The target, an Acinetobacter SinR family protein (possibly a single domain), has the sequence: MMKRRYIICLQNLTEEHNNKLREFFKSNGLGWWHWVGDTWFVTDSSDKFSAGDIRNKVKEIVPGERFVVVEINEKSDTWAGVTTNDPEKKMFSWFKKVWKK

The starting binder is a nanobody with the sequence: QVQLQESGGGLVQAGGSLRLSCAASGSTISRYDMGWYRQAPGKQRELVAVIVSEYINYADSVKGRFTISRDNAKNTVYLQMDSLRPEDTAVYYCNATSDYGSSEFYWGQGTQVTVSS

The predicted pose of the binder on its target:
């Protein structure tokens, strides 16, 4: 079974945010690693969650913050994110135009 | 390192109640995310309930009937099971997972719950 691997780059997390994130991960059988700041490494051994699915849930848990979810595999990656205060839509244009190209 | 021991299982008639206990030793449960899981014969182990600090989640099949709680002073997690049904028959397992990473986890030996019709 293929394991999916994600990095979630978050900011300004509180203890309550961390508790909600871990509850989500544990409830859904996801693995996690959270030793460095507000960055989480997450694994899905059941192939149930895309980067977009994780982004949507994280947006519910940590509303109003910028973040990005990046999936890393040997041959490919995907990403999904949320921006705030970005009316010209610049935050993710680099991902679309440079990172993926 | 934490050691977990479940108790309180047994035979009960449908509609009845049981309270399971998961006593921990070797470390305090306040350092762990706690959960109850169950495994019926021939089936995969499934989530029943999770408690992380004040955040609680239940499997849809047990919502409104089961209640997870913890008592940090007694180093114990409980599962109150009300309105029991024959399909709740399973071995129930307590689980603890570290808040830094899910690779540090511990399981109890399990306690049998049998619900007769």
């Amino acid at each position: 079974m293929m394991k999916r691997r994600y990095i979630i780059c978050l900011q300004n997390l509180t203890e309550e945010h961390n508790n909600k994130l871990r509850e989500f991960f544990k409830s859904n059988g996801l693995g996690w690693w959270h030793w460095v700041g507000d960055t989480w490494f997450v694994t899905d051994s059941s192939d149930k969650f895309s980067a977009g699915d994780i982004r949507n849930k994280v947006k519910e848990i940590v509303p109003g913050e910028r973040f990005v979810v990046v999936e890393i595999n040997e041959k490919s990656d995907t990403w999904a994110g949320v921006t705030t205060n970005d009316p010209e839509k610049k935050m993710f244009s680099w991902f679309k135009k440079v990172w993926k190209k | 390192q934490v050691q977990l021991q479940e108790s309180g299982g047994g035979l009960v008639q449908a509609g009845g109640s049981l309270r399971l206990s998961c006593a921990a030793s070797g470390s305090t449960i306040s350092r762990y995310d706690m959960g109850w899981y169950r495994q019926a014969p021939g089936k995969q182990r499934e989530l029943v309930a999770v408690i992380v600090s004040e955040y609680i989640n239940y499997a849809d099949s047990v919502k409104g009937r089961f209640t997870i709680s913890r008592d940090n002073a007694k180093n114990t997690v409980y599962l109150q099971m009300d309105s029991l049904r024959p399909e709740d028959t399973a071995v129930y397992y307590c689980n603890a997972t570290s808040d830094y990473g899910s690779s540090e986890f511990y399981w109890g030996q399990g306690t049998q719950v049998t619900v007769s019709s």

The site comprises a helical face (Glu15, Glu16, Asn19, Lys20, Arg22, Glu23, Lys26, Ser27), a strand (Gly31 to Trp33) and a loop (His34, Trp35). The binder's CDR1 and CDR2 face the helix, while CDR3 also reaches the strand and loop. Numbering is sequential along each chain, not by an antibody scheme. All structures, and all gains or losses in binding, are computed rather than measured.

Y100P replaces a CDR3 tyrosine that lies against target Trp35 and forms a backbone hydrogen bond with target His34. The predicted outcome is a decline in binding. The mutant has no reliable pose, plausibly because proline lacks an amide hydrogen and constrains the loop.

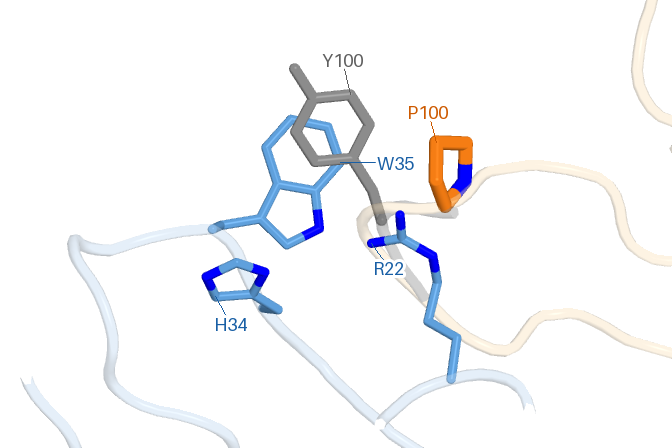
Y100P near target Arg22, His34 and Trp35, with the old side chain gray, the new one orange and the target blue. The close-ups each come from a single predicted structure, whose polar contacts are dashed; a bond that most other predictions lack is treated as absent in the text.

Y100E puts an acid at the same position. It is predicted to make the binder bind better and becomes the current lead. Glu100 only grazes target Trp32 and Trp35, while binder Tyr55 gains packing and a hydrogen bond with target Glu16. The aromatic ring appears dispensable, though local contacts do not explain the gain.

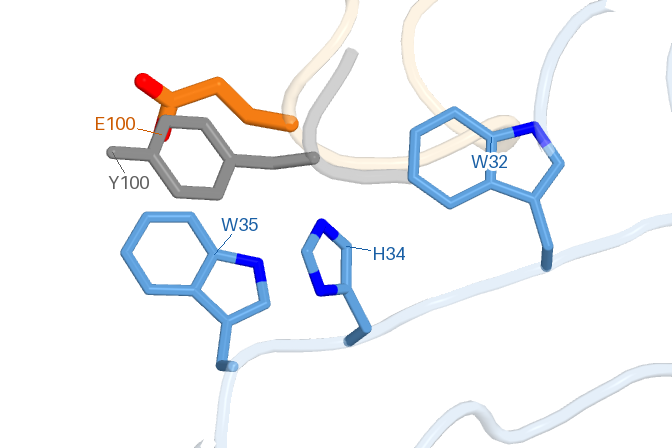
Y100E near target Trp32, His34 and Trp35.

D99Y/E100D/S102L alters Glu100, Asp99, which rests on target Arg22, and Ser102, which lies against target Gly31 and Trp32 and hydrogen-bonds to the Trp32 backbone. In the model, this mutant binds less strongly than the current lead. Tyr99 adds contact with Trp32 and Asp100 grazes target Trp35, but Leu102 shifts to target Trp33. Losing the serine's hydrogen bond may outweigh the new packing.

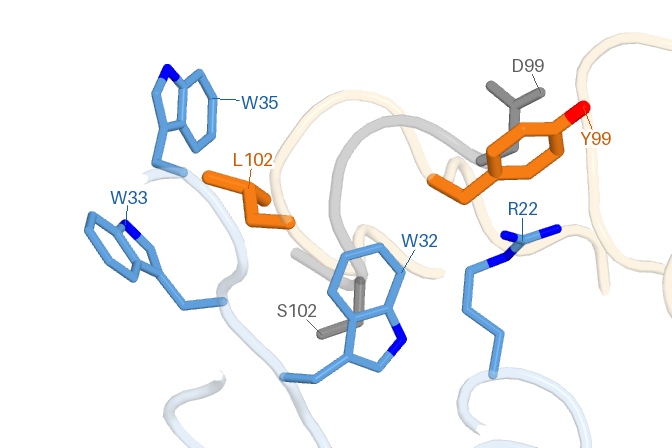
S102L and D99Y near target Arg22, Trp32, Trp33 and Trp35, with the old binder superposed on the new pose.

D33E/V52I/N57G changes three helix contacts: Asp33 forms a salt bridge with target Arg22 and touches Lys26, Val52 sits against target Asn19, Arg22 and Glu23, and Asn57 hydrogen-bonds to target Ser27. Predicted recognition is far poorer than in the current lead. No dependable pose emerges. Two longer side chains may crowd the helix, and glycine cannot supply the asparagine's bond.

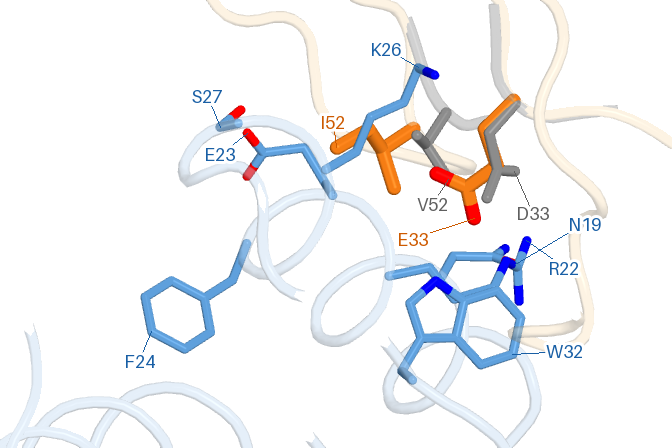
V52I and D33E superposed on the earlier pose, near target Asn19, Arg22, Glu23 and Lys26.

Y55W/S98D/E100K replaces Tyr55, which spans target Glu16, Asn19, Lys20 and Glu23, along with Ser98 and Glu100, both in light contact with target Trp32. The computed result is weaker binding. Binder Trp55 keeps the packing but loses the hydrogen bond to Glu16, Asp98 remains peripheral, and Lys100 contacts target His34 and Trp35. The missing hydroxyl or the altered loop charges could be responsible.

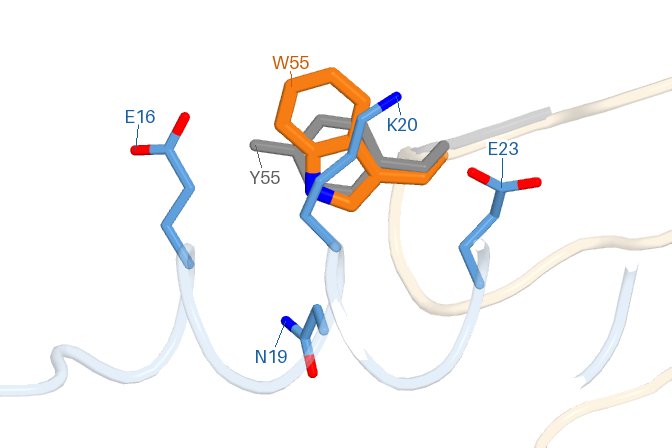
Y55W near target Glu16, Asn19, Lys20 and Glu23.

G35W/D99S/E100V changes binder Gly35, which just reaches target Lys26, together with Asp99 beside target Arg22 and Glu100 beside target Trp35. These mutations are expected to make binding far worse. Ser99 and Val100 form backbone hydrogen bonds with target Trp32 and His34, respectively. The new tryptophan meets Lys26, but binder Asp33 and Val50 lose that contact and Val52 leaves Arg22, suggesting that its bulk displaces neighbors.

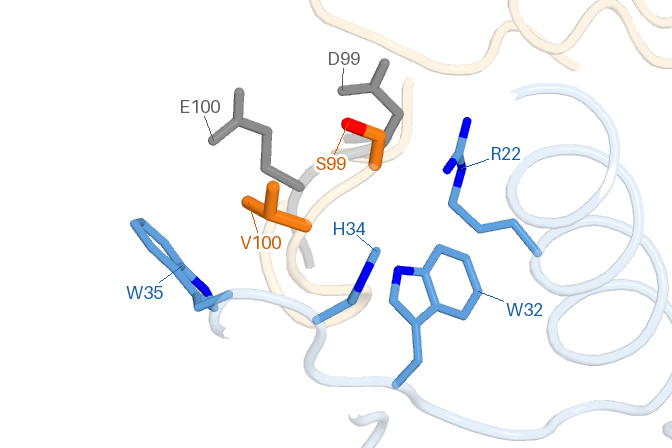
E100V and D99S near target Arg22, Trp32, His34 and Trp35.

V50L/S53G/D99K alters Val50, which contacts target Lys26, Ser53, which hydrogen-bonds to target Asn19, and Asp99, next to target Arg22. This mutant is predicted to bind more strongly and becomes the current lead. Leu50 extends to target Ser27. Gly53 scarcely meets Asn19, but binder Glu54 takes over the hydrogen bond, and binder Asn57 switches from Ser27 to target Glu23. Lys99 lies against Arg22 despite their like charges and makes a backbone hydrogen bond to target Trp32. The rearranged polar contacts may account for the gain.

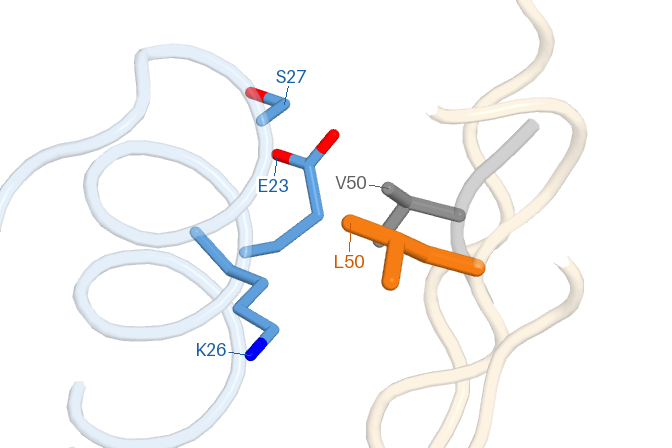
V50L near target Glu23, Lys26 and Ser27.

L50F/Y55F/S102P changes Leu50 over target Lys26 and Ser27, Tyr55 with its bond to target Glu16, and Ser102 with its bonds to the target Trp32 backbone. Modelled recognition falls far below that of the current lead. Phe50 adds target Glu23, Phe55 loses Glu16, and Pro102 moves to target Trp33. Backbone bonds to the target pass from binder residues 99, 100 and 102 to 101 and 103, suggesting that the strand pairing slips out of register.

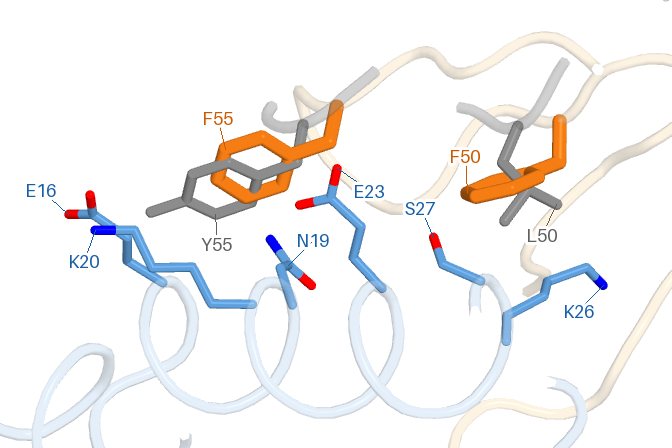
Y55F and L50F near target Glu16, Asn19, Lys20, Glu23, Lys26 and Ser27.

G101F adds a ring where Gly101 only brushes target Trp32. The predicted outcome is essentially no change, and the mutation is not kept. Phe101 lies against target Trp33 and Trp35, but this packing may merely offset the loss of glycine's flexibility.

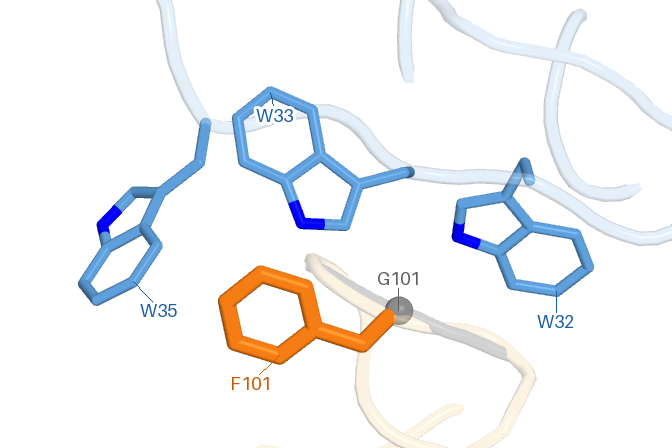
G101F near target Trp32, Trp33 and Trp35.

R31D/G101F/F105E combines that mutation with changes at binder Arg31 and Phe105, neither of which steadily contacts the target. The combination is computed to bind better and becomes the current lead. Glu105 forms a salt bridge with target Lys26, Phe101 again meets target Trp33 and Trp35, and Asp31 makes no lasting contact. Since G101F alone is neutral, the salt bridge is the likeliest explanation, although R31D may contribute.

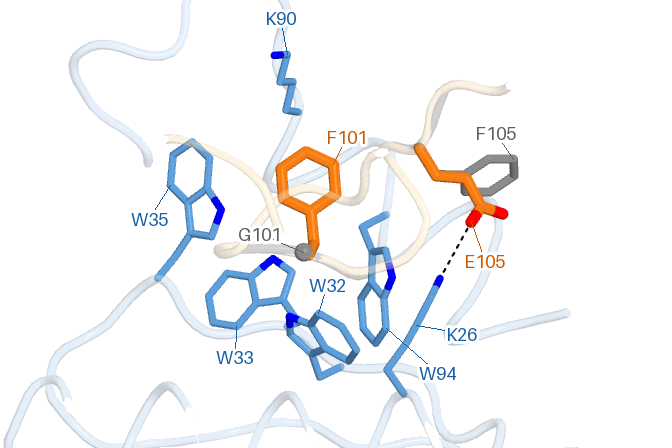
G101F and F105E near target Lys26, Trp32, Trp33 and Trp35, with the old binder superposed on the new pose.

L50N/S103P/E105K replaces Leu50 and Glu105, both partners of target Lys26, and Ser103, which has no stable contact. The mutant appears in the model to bind far less strongly than the current lead. Its pose is uncertain. Lys105 would turn attraction to Lys26 into repulsion, and the proline could distort CDR3.

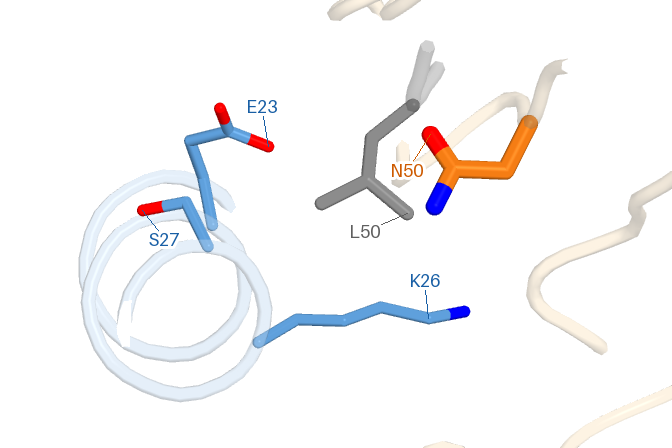
L50N near target Glu23, Lys26 and Ser27.

D33E/G53S/K99Q alters Asp33 and Lys99, both against target Arg22, and Gly53, at the edge of target Asn19. Recognition is predicted to be far poorer. No pose can be assigned with confidence. Both mutants carrying D33E share this result, hinting that the salt bridge needs the shorter acid, but neither isolates it.

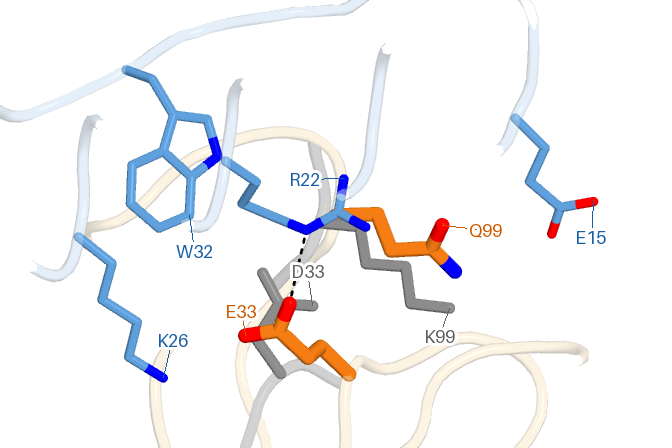
K99Q and D33E near target Glu15, Arg22, Lys26 and Trp32.

Y55R/T97I/E105P changes Tyr55 on the target helix, Thr97, which hydrogen-bonds to target Lys26 and touches Trp32, and Glu105, the salt-bridge partner of Lys26. The computed outcome is a large decline. The model finds no convincing placement, perhaps because neither new CDR3 side chain can bond to the lysine's amino group.

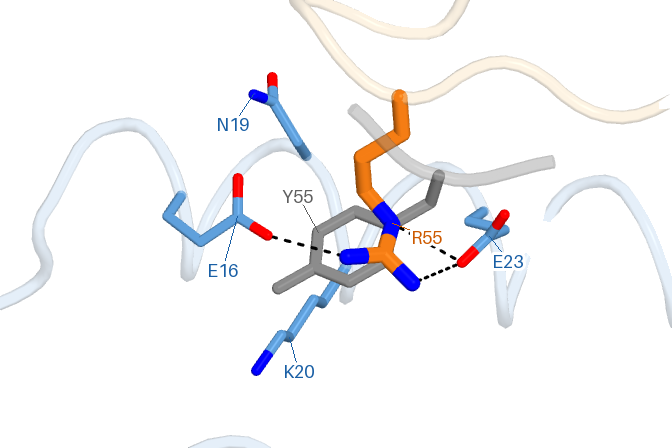
Y55R near target Glu16, Asn19, Lys20 and Glu23.

E100G/S102D/E104Q replaces Glu100, now backbone-bonded to target His34 and resting on Trp35, Ser102, bonded to target Trp32, and Glu104, which has no steady partner. The mutations are predicted to make binding much worse. The pose is again unresolved. Glycine may loosen the loop, and aspartate cannot donate the serine's side-chain hydrogen bond.

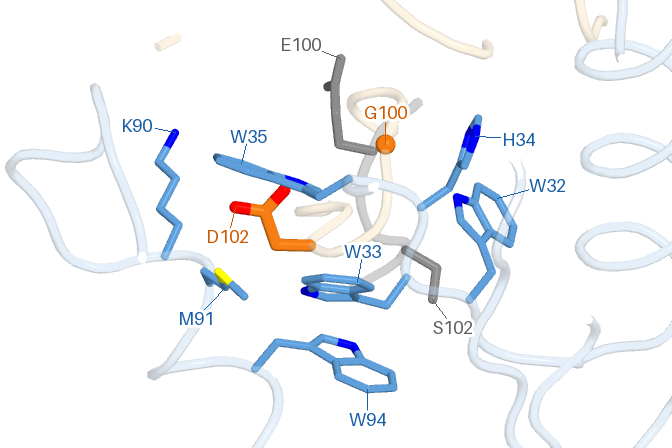
S102D and E100G superposed on the earlier pose, near target Trp32, Trp33, His34 and Trp35.

V52T/Y55R/K99V alters Val52 and Tyr55, which together cover the target helix from Glu16 to Glu23, and Lys99, which contacts target Arg22 and Trp32. This mutant is expected to bind less strongly than the current lead. Val99 keeps both contacts. Arg55 forms salt bridges with Glu16 and Glu23 but lies near target Lys20, and Thr52 loses target Asn19. Repulsion and reduced packing may outweigh the new ion pairs.

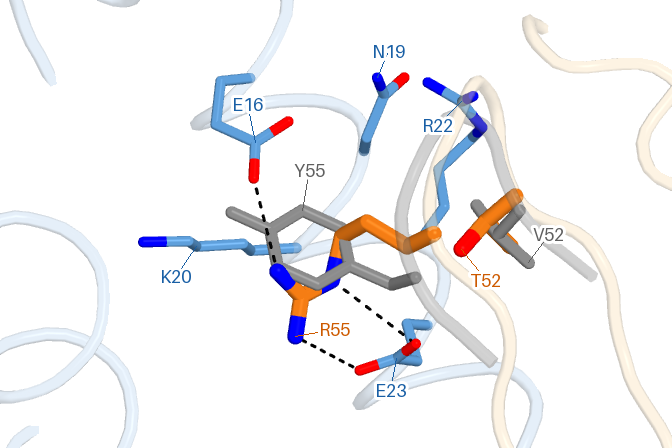
Y55R and V52T near target Glu16, Asn19, Lys20, Arg22 and Glu23.

S103W enlarges a binder residue without a persistent target contact. Predicted recognition about equals that of the current lead, which is retained. Trp103 also finds no steady partner, which probably explains the lack of effect.

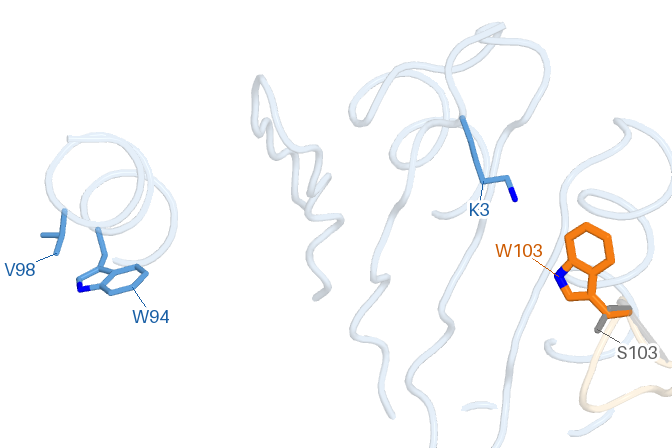
S103W near target Lys3, Trp94 and Val98.

S98T adds a methyl group to Ser98, which skims target Trp32. The modelled outcome is no appreciable change, and the current lead stands. Thr98 is equally peripheral, and the loss of packing between binder Thr97 and target Lys26 seems to cost little.

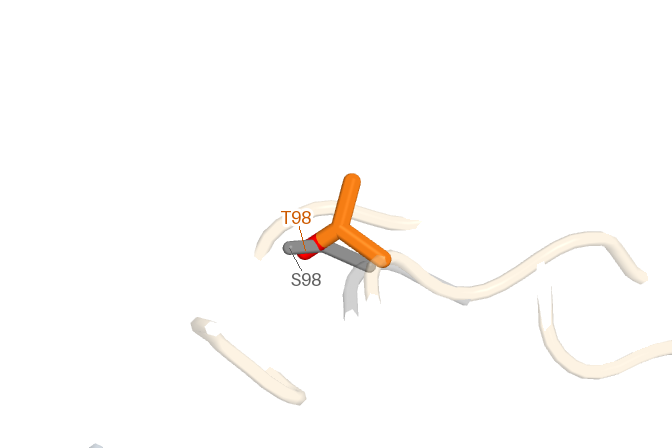
S98T, with no target residue close enough to be drawn.

L50V restores the starting residue where Leu50 touches target Lys26 and Ser27. It is predicted to make the binder bind no differently and is not adopted. Val50 reaches only Lys26, while binder Asn57 returns from target Glu23 to Ser27 and binder Asn95 hydrogen-bonds to Lys26. The two arrangements seem equivalent, suggesting that the gain from V50L/S53G/D99K owes more to the other two mutations.

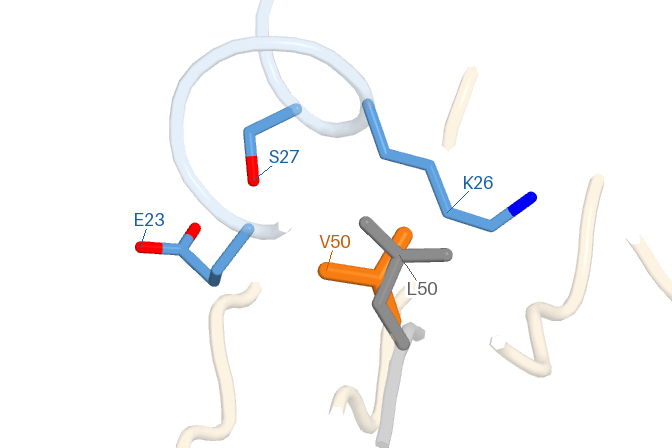
L50V near target Glu23, Lys26 and Ser27.

L50Y places a phenol at the same position over target Lys26 and Ser27. In the model, the mutant binds less strongly than the current lead. Tyr50 hydrogen-bonds to target Glu23, but binder Asp33, Leu47 and Val52 lose packing with target Arg22, Ser27 and Asn19, respectively. The ring is probably too large to let its neighbors settle.

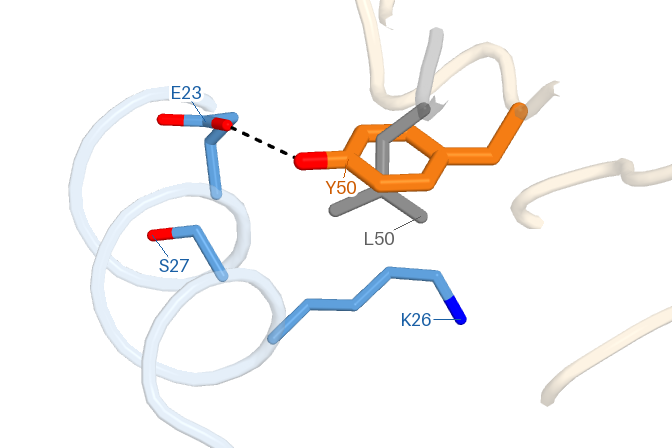
L50Y near target Glu23, Lys26 and Ser27.

The best design carries R31D/V50L/S53G/D99K/Y100E/G101F/F105E and is predicted to bind far better than the starting nanobody, with a confidently modelled interface. Its sequence is: QVQLQESGGGLVQAGGSLRLSCAASGSTISDYDMGWYRQAPGKQRELVALIVGEYINYADSVKGRFTISRDNAKNTVYLQMDSLRPEDTAVYYCNATSKEFSSEEYWGQGTQVTVSS

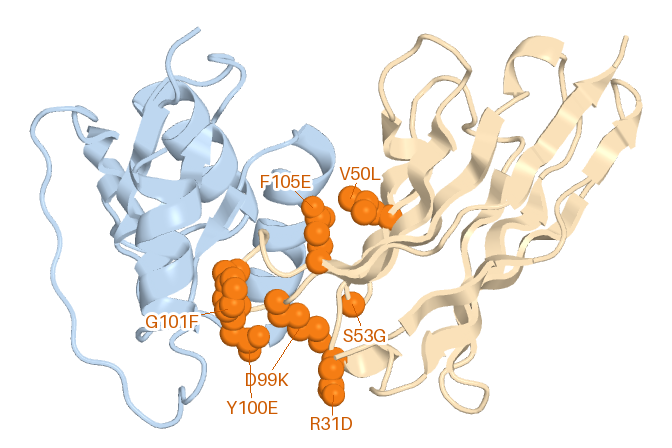
The final complex, with the target pale blue, the binder pale orange and side chains that differ from the start as orange spheres.

Against this target, the predictions favor polar partners for the helix's basic residues: binder Asp33 for target Arg22, and binder Thr97 and Glu105 for target Lys26. They favor modest aliphatic side chains on the helix, with valine or leucine at binder position 50 and valine at 52, and Tyr55 across the mixed charges of target Glu16, Lys20 and Glu23. In CDR3, they favor backbone bonds from Lys99 and Ser102 to target Trp32 and from Glu100 to target His34, with the small hydroxyl side chain at 102 adding another bond. Positions 98, 101 and 103 tolerate the larger residues tried, with no predicted gain from these alone.

Single mutations argue against proline at binder position 100 and tyrosine at 50. Combined mutants, which are less conclusive, argue against bulk at 35, lengthening Asp33, replacing Tyr55 or Ser102, and removing the partners of target Lys26. Added contacts are not favored when they come at the expense of helix packing or strand pairing.